A helical minibinder against an Acidobacteriota ferredoxin-type protein

The starting design is a 70-residue minibinder with three helices, which lays its third helix across the target, a 2Fe-2S ferredoxin-type domain-containing protein from an Acidobacteriota bacterium. All the structures and outcomes here are computational estimates, and none has been measured.

Target sequence: MQDELFQPYSRLIEIQIQDQSHQVPDNNILLRCFQYICLEDVSCGRFCWNQECKTCMIAYEVKSGEKKNALSCQTMVSDGMKITKISKELRWALRSILTEPAEKVF

Starting design: DFIRELLEEFKKLDKESLREVYQENIERLEKLASSSSSEEDKRKYSRLHGRIVHLAQSVYNRRIIKQSSQ

Modelled complex:
Amino acid sequence: MQDELFQPYSRLIEIQIQDQSHQVPDNNILLRCFQYICLEDVSCGRFCWNQECKTCMIAYEVKSGEKKNALSCQTMVSDGMKITKISKELRWALRSILTEPAEKVF
Amino acid sequence: DFIRELLEEFKKLDKESLREVYQENIERLEKLASSSSSEEDKRKYSRLHGRIVHLAQSVYNRRIIKQSSQ
């Protein structure tokens, strides 16, 4: 129906950001999940949302233990994602929820 | 900052008004981009367009999750 201009979610899922758990809506790109957590700071951050600027870069680990680098504006969230590194721009935007040292930053 | 001002407006609107204001902003930006002769301005409008799309979706997500979590 037309009133679904916005993408619905089906449930909250859990991701880890530098060993801290957060609940985020599924069916969203990862950068939007960061925006869900820190709405104003991510919204006003220097993110292009279109893969041009790489300020949304993260590293994550999948369930098999394989590690990947990705742009969070181009990566769909999945349940159990473990974000192990974030960009400097994301560390600043997420500063209110982060306590980890800078060595986990690109 | 336009994005901060728009965020505050979106947070106050009900669902139908959020949709209407969002669509008005998107249409305005699309018209500005299509009528611009400057590549710099086209790039600026395209970036602003994307920021508004994700902003509105995130406000919507927060709203529906608050409602369903009660």
């Amino acid at each position: 129906m037309q009133d679904e201009l916005f993408q619905p979610y089906s449930r909250l899922i859990e991701i880890q950001i530098q060993d801290q758990s957060h609940q985020v809506p599924d069916n969203n790109i990862l950068l939007r999940c960061f925006q869900y957590i820190c709405l104003e700071d991510v919204s006003c951050g220097r993110f292009c949302w279109n893969q041009e600027c790489k300020t949304c870069m993260i590293a994550y680990e999948v369930k098999s233990g394989e590690k990947k680098n990705a742009l969070s504006c181009q990566t769909m969230v999945s349940d159990g994602m473990k974000i192990t590194k974030i960009s400097k721009e994301l560390r600043w935007a997420l500063r209110s929820i982060l306590t980890e040292p800078a060595e986990k930053v690109f | 900052d336009f994005i901060r001002e728009l965020l505050e407006e979106f947070k106050k609107l009900d669902k139908e008004s959020l949709r209407e204001v969002y669509q008005e902003n998107i249409e305005r930006l699309e018209k500005l981009a299509s009528s611009s002769s400057s590549e710099e301005d086209k790039r600026k409008y395209s970036r602003l367009h994307g920021r508004i799309v994700h902003l509105a979706q995130s406000v919507y997500n927060r709203r529906i999750i608050k409602q369903s979590s009660q």

Along helix 3, the binder's R51 hydrogen-bonds to the backbone of target S43, while H54, S58 and N61 bond to target R32, Q35 and N28, respectively. Binder R62 reaches the backbone of target Y36 and I37, and I65 nestles among the target's Y9, L12, P25 and Y36. Helix 1 flanks this stripe, with L7 against target L39 and R4 in a salt bridge with target E40. Helix 2 rests L18 on target F6. Each mutant is built from and compared with the template, meaning the best design so far, and all swaps are in the binder.

The first mutant, S46R, is predicted to be helpful. Serine at this helix 3 position has no lasting contact with the target, whereas arginine forms a salt bridge with target E52. The gain probably comes from a long, positive side chain reaching an acid that serine cannot. This mutant becomes the template.

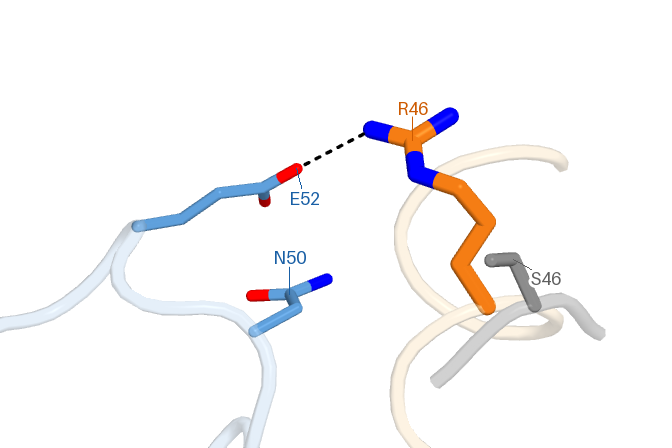
S46R beside target N50 and E52, with the old side chain in gray, the new one in orange and target residues in blue. Each close-up shows one of several predicted models, with close polar atoms joined by dashes; the description keeps to bonds found in a majority of the models.

R19N+Q57G leaves the prediction about where it was. On helix 2, R19 gives up its salt bridge with target D3, and the asparagine only grazes the target's N-terminal stretch. On helix 3, glycine loses most of Q57's contact with target R32. Binder R62 also lets go of the target's I37 backbone. These contacts appear dispensable here, but nothing is gained and the template stays.

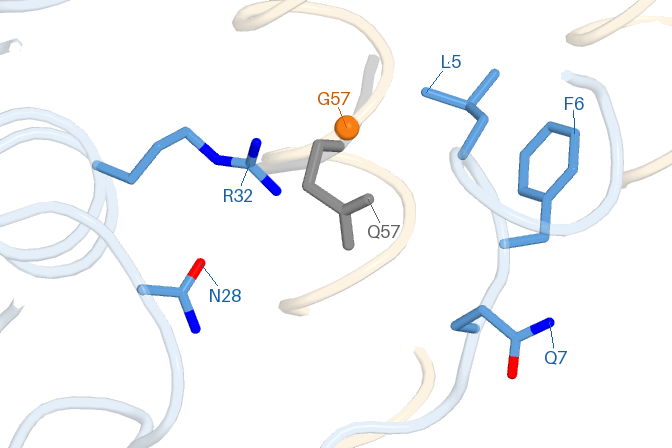
Q57G with target L5, F6, Q7, N28 and R32.

With S58R the design is less likely to bind, by the model. The serine in helix 3 hydrogen-bonds to target Q35; arginine loses that bond and spreads over target Q35, Y36 and L39. The binder shifts toward the target's E4 and L5, and the bonds from binder N61 to target N28 and from binder R62 to the target's Y36 backbone disappear. Arginine seems too large for this central spot, and it is not kept.

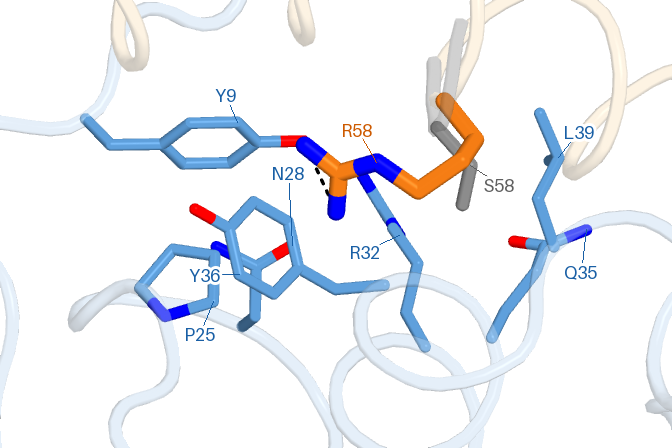
S58R among target Y9, P25, N28, R32, Q35, Y36 and L39.

The predicted effect of R51K+S58T, both in helix 3, is positive. Lysine retains arginine's bond to the backbone of target S43 and its contact with target W49, and adds a bond to the target's G45 backbone. Threonine preserves serine's bond to target Q35 while also touching target Y36 and L39. Its extra methyl group plausibly fills space without the crowding that arginine brought. Nearby, binder H54 settles against target R32, and binder R62 loses its bond to target I37. Neither swap can take the credit alone, and both enter the template.

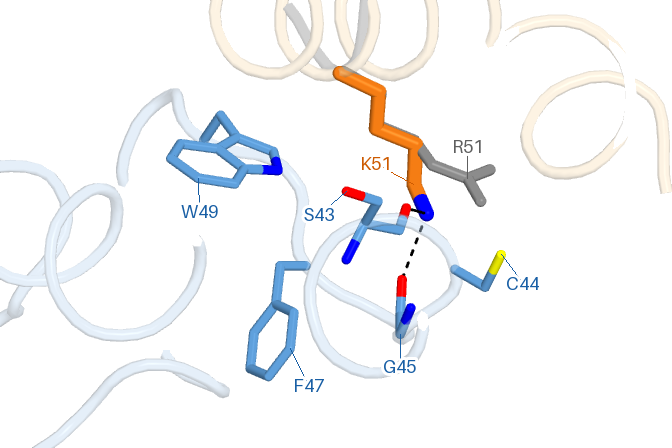
R51K with target S43, C44, G45, F47 and W49.

L32K is predicted to be harmless. Neither leucine nor lysine at this helix 2 position makes a persistent contact with the target. A hydrogen bond appears elsewhere, between binder S68 and target Y9, but brings no clear benefit, so the leucine stays.

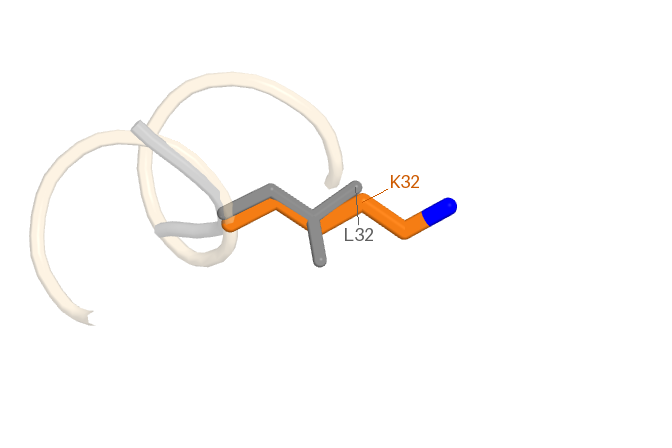
L32K, with no target residue close enough to be drawn.

For R62K, the predicted effect is neutral. Lysine does what arginine does in helix 3, bonding to the backbone of target Y36 and lying along target Y36 and L39. Both offer a long aliphatic stem with a positive tip, which probably explains the match. The template keeps arginine.

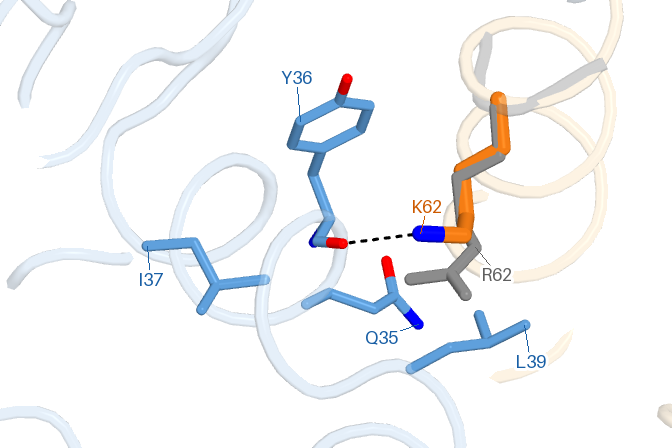
R62K against target Q35, Y36, I37 and L39.

H54N makes the design neither more nor less likely to bind, by the model. Asparagine maintains this helix 3 position's hydrogen bond to target R32 and its contact with target W49, though it no longer lies snugly against R32. Binder Y22 also meets target F6. A smaller polar group apparently can stand in for the ring, but the swap is not adopted.

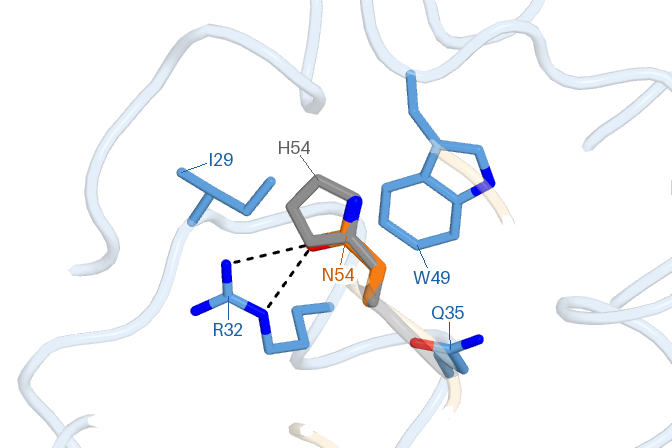
H54N with target I29, R32, Q35 and W49.

K51H+L55M also comes out level in the prediction. Histidine still touches target W49 and bonds to the target's S43 backbone, but trades G45 for F47 as its other backbone partner. One turn along helix 3, methionine reaches target S43, which leucine only brushes. Binder I3 loses its own contact with that serine, while binder R62 regains the target's I37 backbone. The exchanges may simply balance, and the template is unchanged.

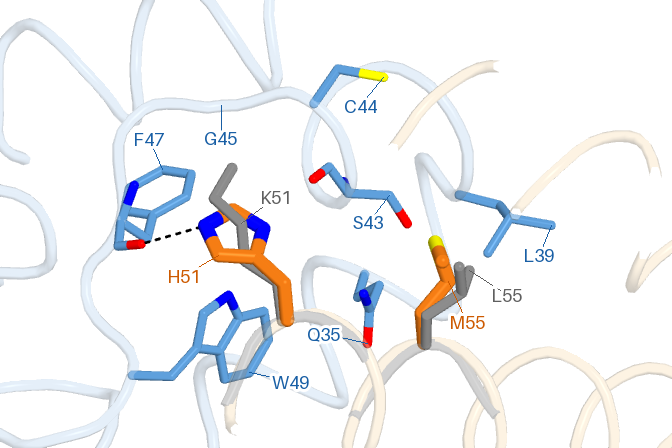
K51H+L55M with target Q35, L39, S43, C44, G45, F47 and W49.

L7R+G50L is predicted to be very harmful. In helix 1, arginine keeps leucine's contacts with target L39 and E40 and adds a salt bridge to E40. In helix 3, leucine presses against target W49 and N50, where glycine scarcely reaches W49. These look like gains, but binder K51 comes away from W49 and binder H54 loses its close fit against target R32. The new leucine may crowd its neighbors, or a charge may sit poorly beside target L39; the pair does not tell us which. Both swaps are dropped.

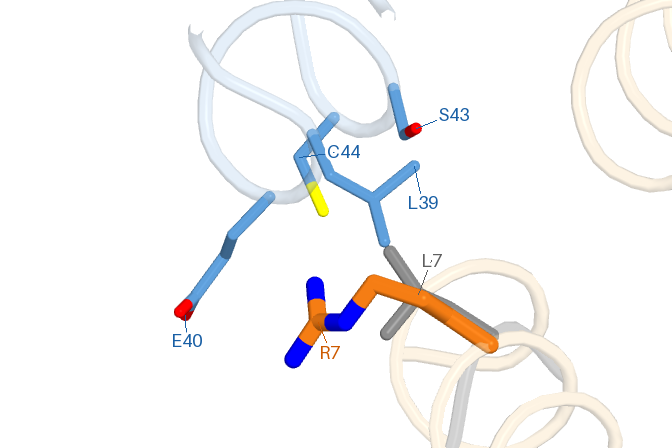
L7R beside target L39, E40, S43 and C44.

The predicted effect of L55R+Q57R is strongly negative too. Within helix 3, R55 replaces leucine's glancing contacts by leaning on target L39 and forming a salt bridge with target E40. Meanwhile, helix 1 loses the contacts of I3, R4 and L7 with target S43, C44 and L39. Q57, which in this template touches target F6 and bonds to the target's Q7 backbone, becomes an arginine that bonds to the target's E4 backbone and sits near the like charge of target R32. Repulsion and a disturbed helix 1 could each contribute. The template stands.

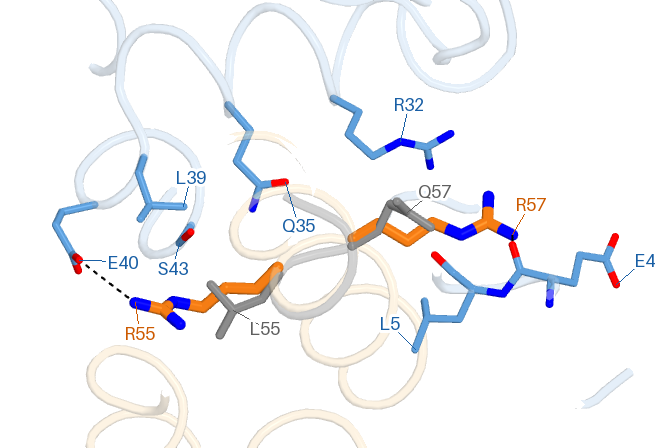
L55R+Q57R with target E4, L5, R32, Q35, L39, E40 and S43.

R4N makes no real difference to the prediction. In the current template, this helix 1 arginine touches target C44 without its original salt bridge, and asparagine makes the same contact. The charge seems unnecessary here, though R4 is retained.

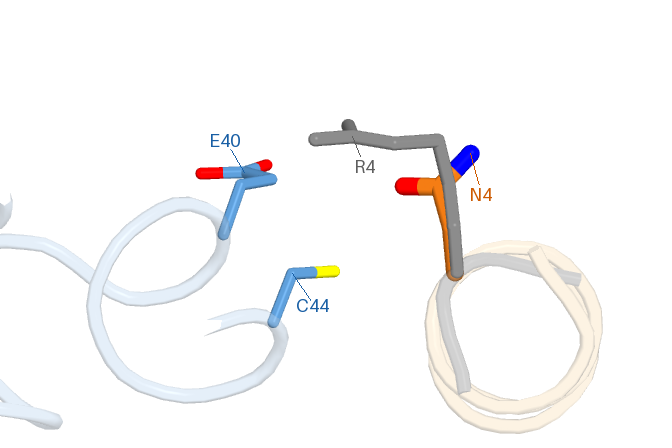
R4N near target E40 and C44.

By the model, R62A is about as likely to bind as the template. Alanine still touches target Y36 but loses the backbone bond and the reach to target L39, while binder R4 moves against target E40. The long side chain at 62 thus appears to contribute less than its contacts suggest. The swap is not carried forward.

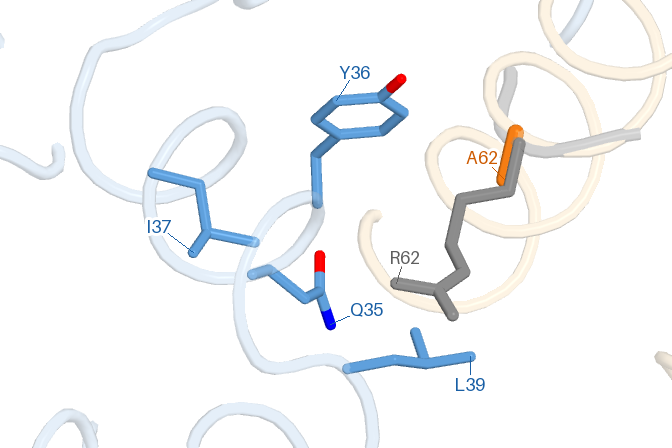
R62A with target Q35, Y36, I37 and L39.

Y60V is predicted to be harmless. Valine meets target F6 from helix 3 as tyrosine does, although binder Q57 loses its bond to the target's Q7 backbone. A modest hydrophobic surface seems sufficient, but with no advantage the tyrosine remains.

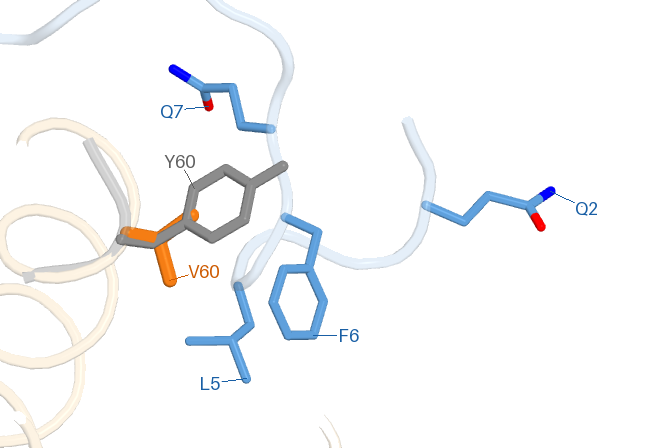
Y60V beside target Q2, L5, F6 and Q7.

Reversing a charge with R62E has no appreciable predicted effect. Like alanine, glutamate keeps only the contact with target Y36, giving up L39 and the backbone bond. This suggests that charge matters little at 62, and the template is left alone.

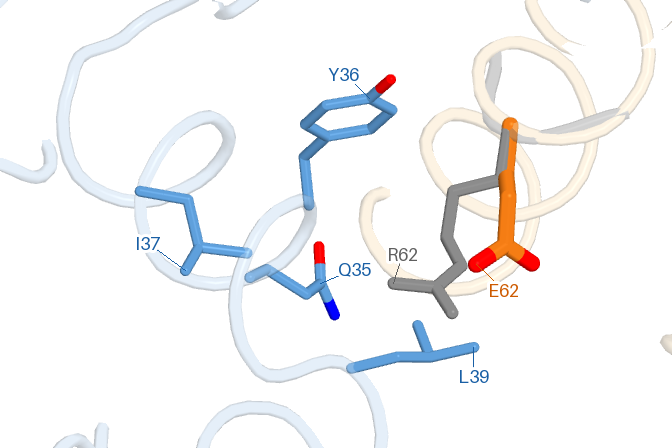
R62E with target Q35, Y36, I37 and L39.

H54F+R62F is much less likely to bind, by the model. F54 touches target I29, R32 and W49, but cannot make the hydrogen bond to R32 that histidine and asparagine share. F62 exchanges arginine's backbone bond and L39 contact for a place among target Y9, P25, R32 and Y36. Between them, binder N61 loses target N28, binder T58 leaves target Y36, and binder Q57 rearranges. Since alanine and glutamate manage without the bond at 62, the likelier causes are the lost polar group at 54 or the bulk of either ring. Neither swap is kept.

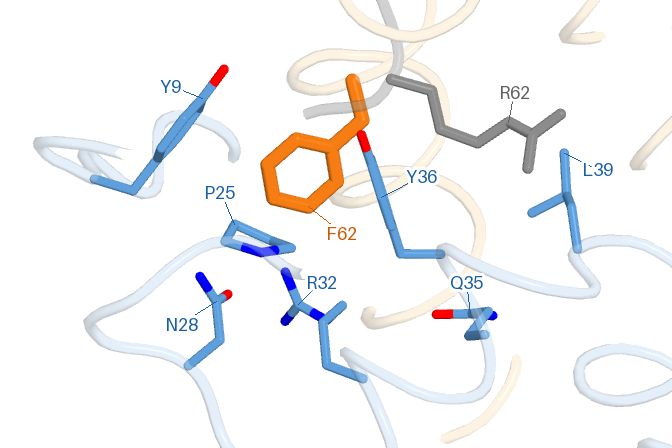
R62F among target Y9, P25, N28, R32, Q35, Y36 and L39.

S68E is predicted to be helpful. Near the end of helix 3, serine only skims target Y9, while glutamate both lies against it and hydrogen-bonds to it. Binder R4 and Y22 also gain contacts with target E40 and F6. The longer side chain, whose carboxylate suits a tyrosine hydroxyl, probably secures this end of the helix. The swap joins the template.

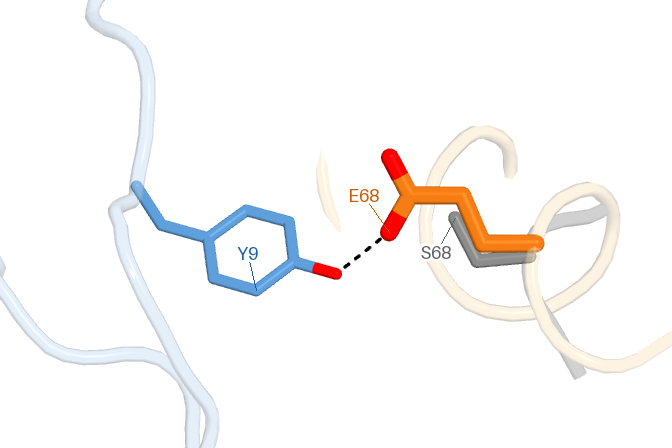
S68E beside target Y9.

The best design is therefore S46R+R51K+S58T+S68E, with every swap on helix 3. The model rates it far more likely to bind than the starting design and is confident about its interface.

Final design: DFIRELLEEFKKLDKESLREVYQENIERLEKLASSSSSEEDKRKYRRLHGKIVHLAQTVYNRRIIKQESQ

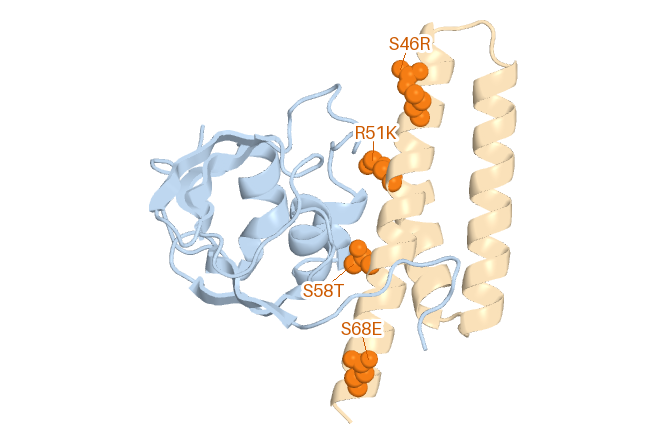
The final complex, with the target in pale blue, the binder in pale orange and the side chains that differ from the start as orange spheres.

For this target, the predictions favor a closely seated helix 3 with longer, charged side chains toward either end: arginine at 46 for target E52 and glutamate at 68 for target Y9. Between them, they favor a hydrogen-bond donor at 51 for the target backbone around S43, a polar residue at 54 for target R32, and a small hydroxyl-bearing residue at 58 for target Q35. Lysine at 51 and threonine at 58 are the best combination seen. Binder N61 and I65 also sit in the modelled interface, though neither is varied. Positions 4, 32 and 60 look tolerant, and 62 accepts lysine, alanine or glutamate.

The predictions disfavor bulk or extra positive charge in the middle of the interface. Arginine at 58 is the clear case, while L7R+G50L, L55R+Q57R and H54F+R62F are implicated only as pairs. A new salt bridge or a broader hydrophobic contact does not guarantee a predicted gain, and the favored additions are those that leave the neighboring contacts largely in place.